Editing a minibinder against PTS fructose-like transporter subunit IIB

The target is PTS fructose-like transporter subunit IIB from Bacillota.

Target sequence: MKVVGITSCPSGVAHTYMAAEALKLSGQKLGIDVIIETQGGAGVENQLKQKDIDEAACVILVNDVALEGLDRFKGKKVLKMGVSDLIKKSDAVMKKIQDTFQ

Starting binder sequence: SMAELVQEIREHLARRVERVAREVGVSARTARRMARVVRRKFSRALREGPAESPRVLELIAAAAIKARQMKKSGDPRVAERIFAKFEAL

Structure prediction before any mutation:
């Protein structure tokens, strides 16, 4: 199973990366391949490849700030959540995705 | 807890730095030293402040960014110079 996402943070770069790492760790625990693009102070990093977007069961998008390139996700199932909640609830988020897309 | 999550992120990032260094041709001994540096900086920051302190957050971002830059470099000498910038933080 593959999940893709974008993390970003209105208040600084670091929560962007913390959310990305938390999601990757939670996915690893469940055998889910999680690929995260970051959109922060350094610009777009690890830009998602269209192949990975197409293969993903769903897309995780932060909802705290405007994100670039959302047209890429037309027709995809999208889960929106705040960056702080993604950090704190990454295990529950990934378990919900696993249970939904079995 | 937030402290437990940051400790897992520390280990994850330390292992990533070591793996990336090995993939681009850094010796096993030097790659293990890099991982120890990552762990040491995080452990010190966690002793000096809370898990979401500016310093801890800086280290998370820097380790993730430097690991990606090391991987893109494809060259062990360049990777060592990139890591030296992390070590200087």
């Amino acid at each position: 199973m593959k999940v893709v996402g974008i993390t970003s943070c209105p208040s600084g770069v670091a929560h962007t990366y913390m959310a990305a790492e938390a999601l990757k760790l939670s996915g690893q625990k469940l055998g889910i391949d999680v690929i995260i693009e970051t959109q922060g102070g350094a610009g777009v990093e690890n830009q998602l490849k269209q192949k990975d977007i197409d293969e993903a069961a769903c897309v995780i998008l932060v909802n705290d700030v405007a994100l670039e390139g959302l047209d890429r996700f037309k027709g995809k199932k999208v889960l929106k959540m705040g960056v702080s909640d993604l950090i704190k609830k990454s295990d529950a988020v990934m378990k919900k995705i696993q249970d939904t897309f079995q | 807890s937030m402290a437990e999550l940051v400790q897992e992120i520390r280990e994850h990032l330390a292992r990533r730095v070591e793996r990336v260094a090995r993939e681009v041709g850094v010796s096993a001994r030097t790659a293990r030293r890099m991982a120890r540096v990552v762990r040491r900086k995080f452990s010190r920051a966690l002793r000096e402040g809370p898990a979401e302190s500016p310093r801890v957050l800086e280290l998370i971002a820097a380790a993730a960014i430097k690991a990606r830059q090391m991987k893109k470099s494809g060259d062990p000498r360049v990777a060592e110079r990139i890591f030296a910038k992390f070590e200087a933080l």

All the structures and binding outcomes described here are computational estimates, and none has been measured.

The first mutant has arginine in place of Glu8, in the binder's first helix. Predicted affinity following this edit turns out far higher than for the starting design. Glu8 forms a salt bridge with the target's Lys29, whereas the arginine pairs with target Glu21, lies against Leu25 and hydrogen bonds to Gln28. The binder also shifts: its Glu4, Leu5 and Ile9 gain contacts with target Leu25, Glu21 and Tyr17, respectively, while its His12 leaves Leu25 and its Leu13 and Arg16 leave Glu21. The gain may reflect both a long, positive side chain beside an acidic residue and the new seating of the helix. Arg8 is carried forward.

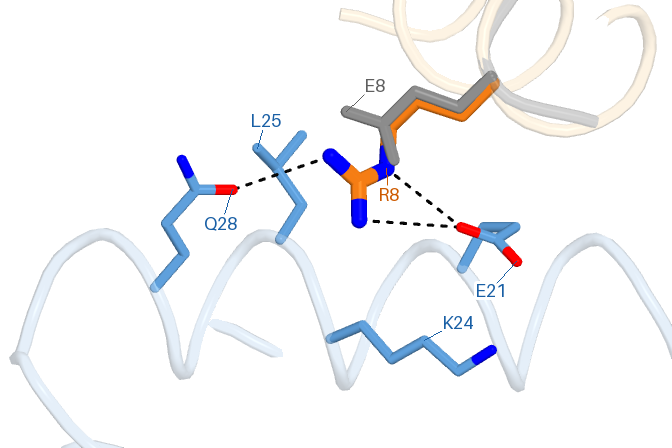
Arginine in place of Glu8 near target Glu21, Lys24, Leu25 and Gln28, with the old binder laid onto the new pose, the old side chain gray, the new one orange and target residues blue. Dashes in these pictures mark polar contacts in a single prediction; the text goes by what most predictions agree on, which may be fewer bonds.

The next mutant has leucine in place of Ile60 and proline in place of Arg68, both in the binder's third helix. The effect is that predicted binding gets much weaker than in the best design so far. Before the edits, Ile60 rests on target Ala14 and Tyr17, and Arg68 lies along a target loop, touching Ala42 and Gly43 and hydrogen bonding to the backbone of Gly41. Afterward, the binder cannot be placed reliably. Proline lacks arginine's reach and tends to disrupt helices, so it is a plausible cause, but the leucine may contribute. Neither edit is kept.

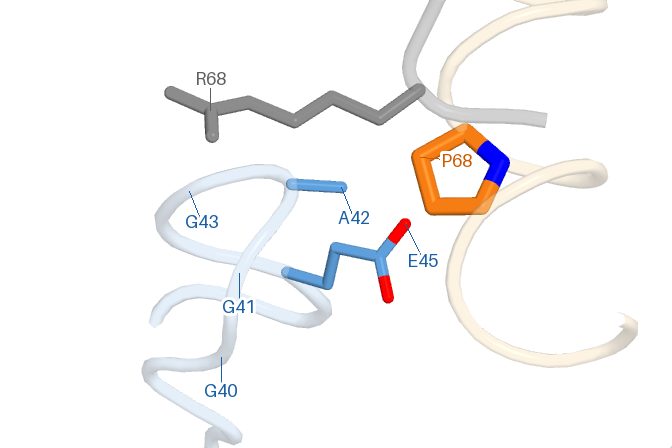
Proline in place of Arg68, beside the target's Gly40 to Gly43 and Glu45.

Glutamate in place of Arg19 in the first helix, together with tyrosine in place of Leu57 in the third, is predicted to make the design bind about as well as before. Binder position 19 gives up only a marginal contact with target Glu45, and the tyrosine covers target Ala14 and Met18 as the leucine does. Hydrogen bonds from binder His12 to target Glu45, and from binder Arg16 to target Tyr17 and Ala42, disappear. The contacts do not explain why these losses cost so little. The best design so far keeps Arg19 and Leu57.

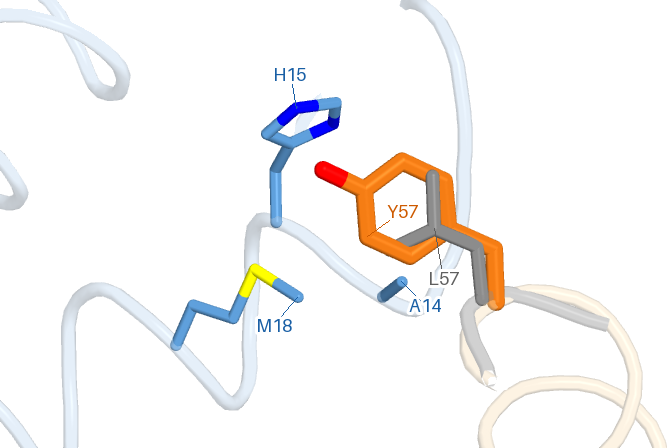
Tyrosine in place of Leu57, with target Ala14, His15 and Met18.

With lysine in place of Leu5 in the first helix and isoleucine in place of Ala61 in the third, computed affinity falls far below that of the best design so far. Leu5 sits against target Glu21 and Ala22, and Ala61 just grazes target Val13, but the mutant has no dependable bound arrangement to compare. Partly burying a charge could be costly, as could fitting a branched side chain into a small space. The two effects cannot be separated, and both edits are dropped.

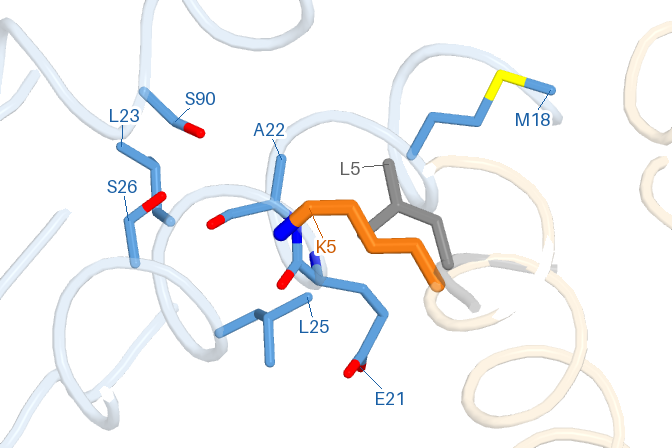
Lysine in place of Leu5, laid onto the earlier design's pose, with target residues including Met18, Glu21, Ala22 and Leu25.

Next comes glycine in place of Ala64, in the third helix. Modelled affinity turns out higher. The alanine's methyl group presses on target Tyr17, while glycine only brushes that residue and target Ala42. Glycine usually makes a helix less stable, and no strong new contact accounts for the gain. One possibility is that removing the methyl lets the tyrosine ring settle more comfortably against the binder. Gly64 joins Arg8 in the best design so far.

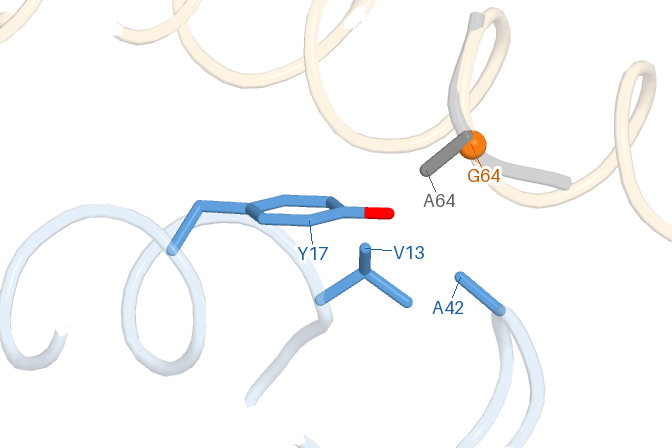
Glycine in place of Ala64, with target Val13, Tyr17 and Ala42.

Another mutant carries lysine in place of Arg8 and leucine in place of Arg16, both in the first helix. The expected effect is that binding gets much weaker. Lysine still touches target Glu21 and Leu25 but, despite its positive charge, loses the salt bridge to Glu21. Leucine stays against target Glu45 without Arg16's salt bridge to it or the hydrogen bonds to target Tyr17 and the Ala42 backbone. These polar losses probably outweigh a new contact between binder Leu5 and target Met18, though each edit's share is unknown. Both arginines stay.

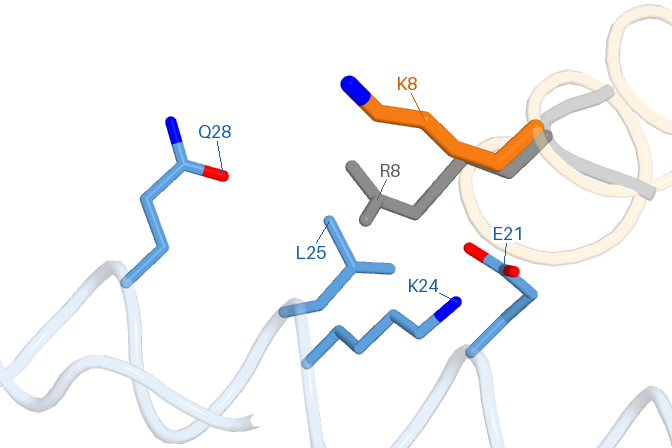
Lysine in place of Arg8, with target Glu21, Lys24, Leu25 and Gln28.

Histidine in place of Arg8, combined with isoleucine in place of Leu57, makes the design bind far worse in the prediction. Histidine, shorter and mostly uncharged, touches target Leu25 but no longer engages Glu21. Isoleucine preserves the contacts with target Ala14 and Met18, and binder Leu5 again picks up Met18. This mutant and the previous one both lose the salt bridge from position 8, which suggests that it matters, although neither tests it alone. The edits are discarded.

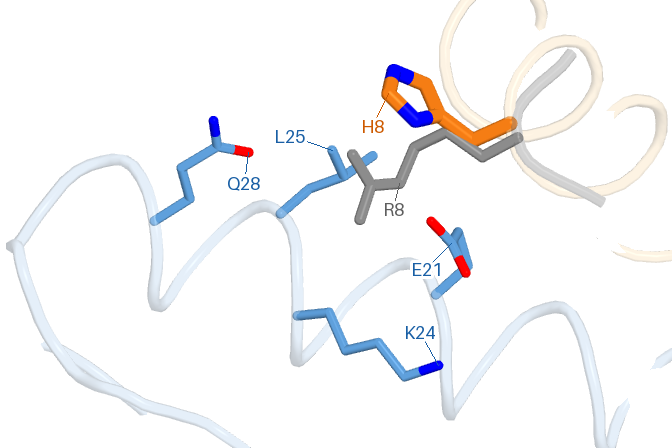
Histidine in place of Arg8, with target Glu21, Lys24, Leu25 and Gln28.

With serine in place of Ala61, in the third helix, predicted affinity roughly matches that of the best design so far. A nonpolar contact with target Val13 gives way to a hydrogen bond with the backbone of target Ala14. A hydroxyl must shed water to make such a bond, so the exchange may be about even. Ala61 is retained.

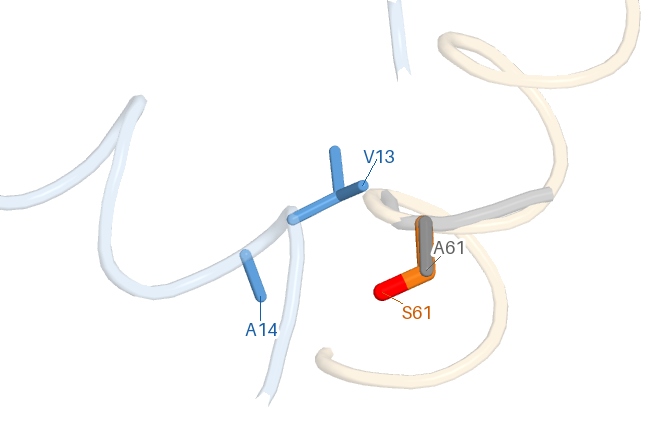
Serine in place of Ala61, with target Val13 and Ala14.

The following mutant has isoleucine in place of Leu5 and arginine in place of His12, both in the first helix. Its computed affinity turns out higher. Position 5 keeps its contact with target Ala22 and trades Glu21 for the more hydrophobic Met18. His12 lies on target Tyr17 and hydrogen bonds to Glu45. The arginine stays on that ring, forms salt bridges with both Glu21 and Glu45, and hydrogen bonds to target Thr38. Binder Arg8 and Arg12 are now close to the target's positive Lys24, but the favorable contacts appear to outweigh any repulsion. Neither edit can take sole credit, and both are carried forward.

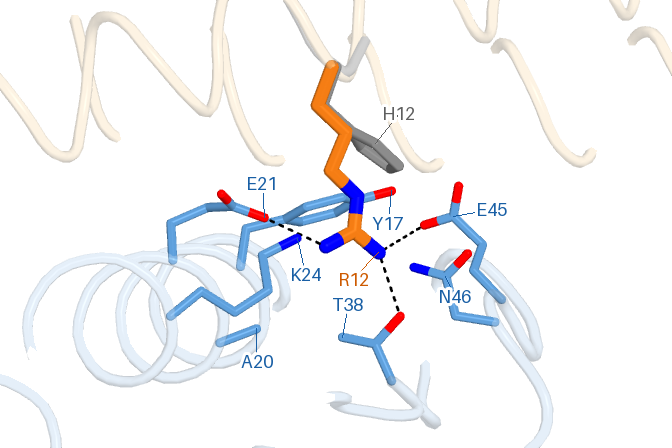
Arginine in place of His12, with target residues including Tyr17, Glu21, Lys24, Thr38 and Glu45.

The likely effect of glutamine in place of Arg68, in the third helix, is that predicted binding gets neither stronger nor weaker. Glutamine still lies against target Ala42 and Gly43 but lacks the hydrogen bond to the Gly41 backbone. Covering this loop therefore seems to matter more than that bond or the positive charge. The best design so far keeps Arg68.

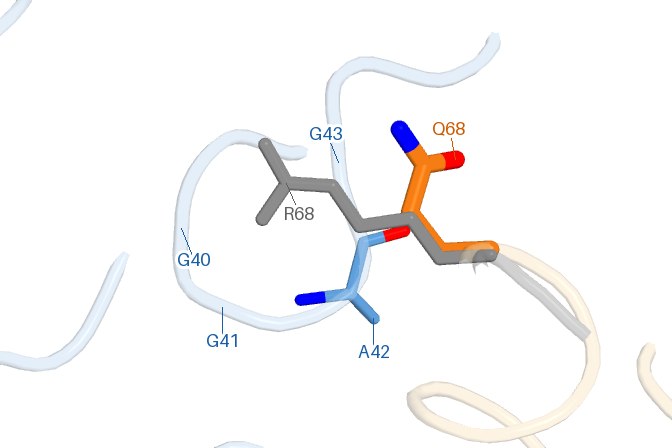
Glutamine in place of Arg68, with target Gly40, Gly41, Ala42 and Gly43.

Tyrosine in place of Gly64 is predicted to make the design bind far worse. Where glycine hardly meets the target, the new ring leans on target Val13 and Tyr17, and the binder moves. Its Met2 gains contact with target Ile87 and its Arg12 settles against Glu21, but its Arg8 loses close packing with Glu21 and its Ile9 comes off target Tyr17. With glycine ahead of alanine and tyrosine far behind glycine, bulk here seems to interfere with how the binder sits. Gly64 stays.

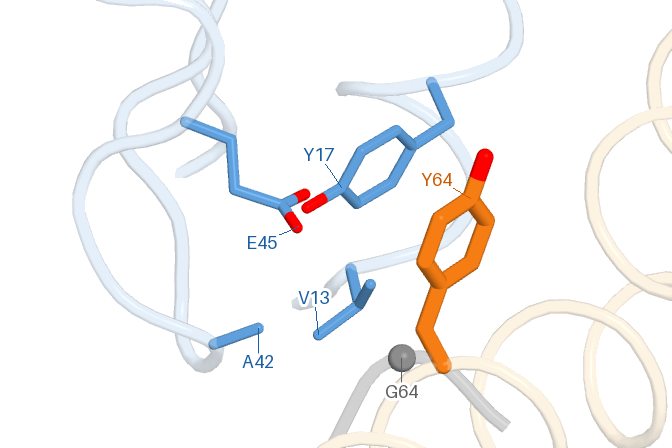
Tyrosine in place of Gly64, with target Val13, Tyr17, Ala42 and Glu45.

With leucine in place of Ile65, in the third helix, modelled affinity is about level with the best design so far. Both side chains touch target Val13, and leucine also reaches target Gly41. They are alike in size and hydrophobicity, and the extra contact apparently adds little. The edit is not adopted.

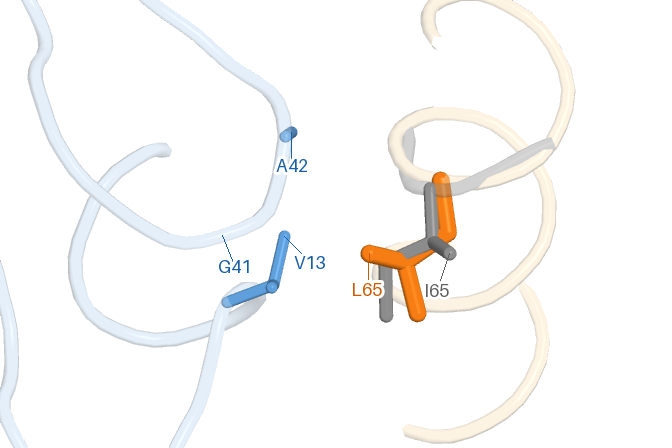
Leucine in place of Ile65, with target Val13, Gly41 and Ala42.

Serine in place of Ala61 is now tried on the binder that carries Ile5 and Arg12. Predicted affinity turns out essentially unchanged. Once more, contact with target Val13 is exchanged for a hydrogen bond to the Ala14 backbone, so the edits in the first helix do not seem to alter this balance. Alanine remains.

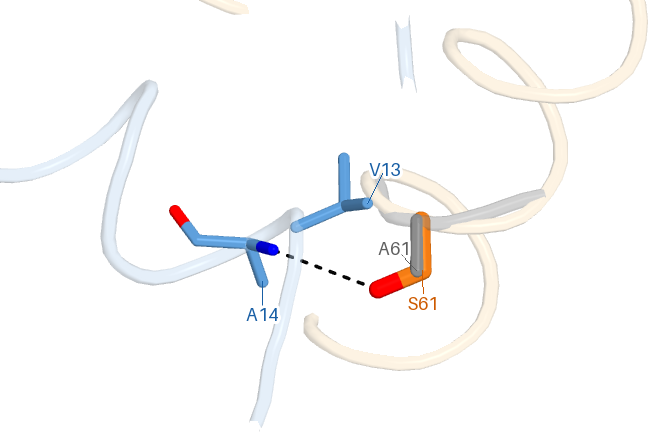
Serine in place of Ala61, beside the target's Val13 and Ala14.

With leucine in place of Arg12, in the first helix, predicted binding gets much weaker. Leucine only skims target Glu21, giving up the salt bridges to Glu21 and Glu45, the hydrogen bond to Thr38 and the contact with Tyr17. Binder Arg16 also loses its bond to the target's Ala42 backbone. Binder Arg8 is no longer close to target Lys24, but any relief does not compensate. This single edit supports the inference that position 12 needs a long, polar side chain between the two target glutamates. Arg12 is kept.

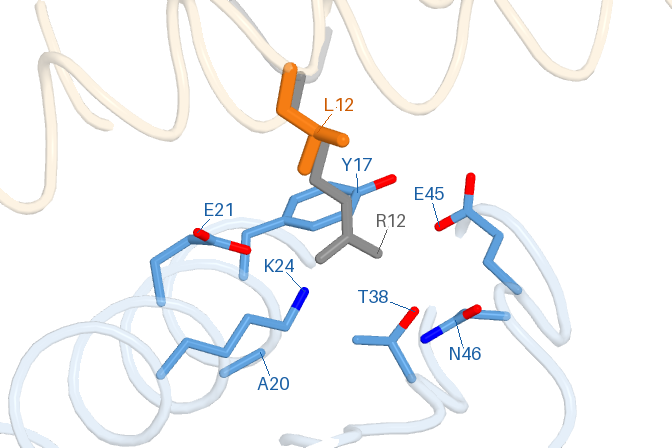
Leucine in place of Arg12, with target residues including Tyr17, Glu21, Lys24, Thr38 and Glu45.

Threonine in place of Arg68 makes the design bind worse, as computed. Threonine touches target Ala42 and hydrogen bonds to its backbone, but the contacts with Gly41 and Gly43 are gone, as is binder Arg16's bond to Ala42. Since glutamine does without the Gly41 bond at no clear cost, a likelier cause is that the short, branched threonine covers less of the loop or suits the helix less well. The edit is dropped.

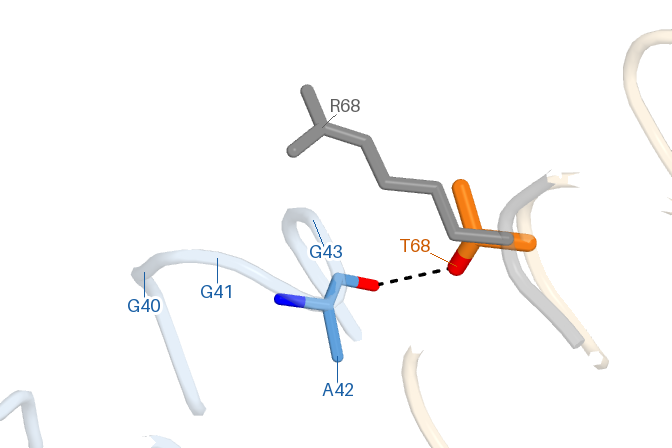
Threonine in place of Arg68, with target Gly40, Gly41, Ala42 and Gly43.

With phenylalanine in place of both Leu13 in the first helix and Ala61 in the third, predicted affinity drops far below that of the best design so far. Each ring keeps its predecessor's partner, target Tyr17 for position 13 and target Val13 for position 61. However, binder Leu57 comes away from target Ala14 and Met18, and binder Ile60 from Tyr17. One or both rings may prop the third helix away from the surface. Neither edit is kept.

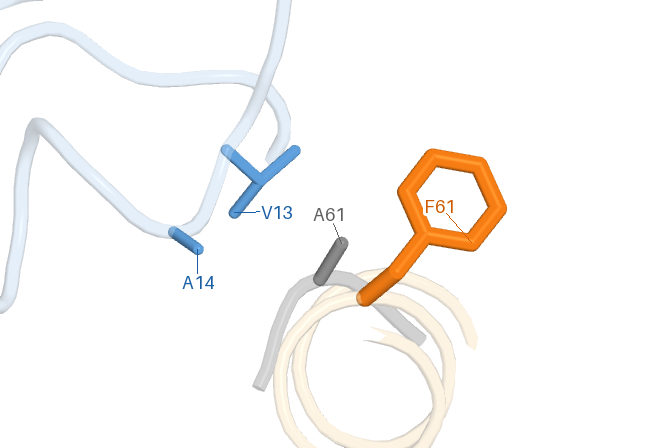
Phenylalanine in place of Ala61, with target Val13 and Ala14.

The best design overall has isoleucine in place of Leu5, arginine in place of both Glu8 and His12, and glycine in place of Ala64. It is predicted to bind far better than the starting design, and its interface is modelled with confidence.

Final binder sequence: SMAEIVQRIRERLARRVERVAREVGVSARTARRMARVVRRKFSRALREGPAESPRVLELIAAAGIKARQMKKSGDPRVAERIFAKFEAL

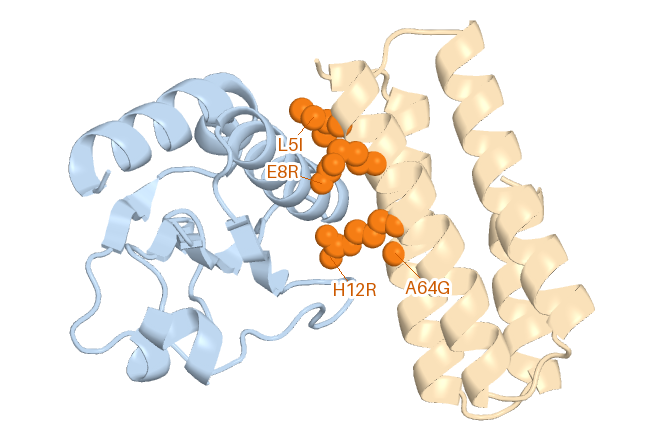
The whole final complex, with the target pale blue, the binder pale orange and the side chains that differ from the start as orange spheres.

Against this target, the predictions favor a row of arginines along the binder's first helix: Arg8 paired with target Glu21, Arg12 spanning Glu21 and Glu45, and Arg16 paired with Glu45. Beside them, the binder's medium-sized hydrophobic residues Ile5, Ile9, Leu13, Leu57, Ile60 and Ile65 cover the target helix at Val13, Ala14, Tyr17, Met18 and Ala22, with leucine serving about as well at position 65. In the third helix, the predictions favor glycine at 64, a small residue such as alanine or serine at 61, and a long one such as arginine or glutamine at 68 to lie along the target loop.

They argue against glutamate at binder position 8, leucine at 12, a bulky ring at 64 and threonine at 68. Lysine at 5, lysine or histidine at 8, leucine at 16, larger residues at 13 or 61 and proline at 68 also call for caution, though each appears only alongside another edit. The same limit applies to the milder swaps to isoleucine at 57 and leucine at 60. Overall, the favored binder reaches the target's glutamates with long, positive side chains and stays small where its third helix passes close to target Val13 and Tyr17.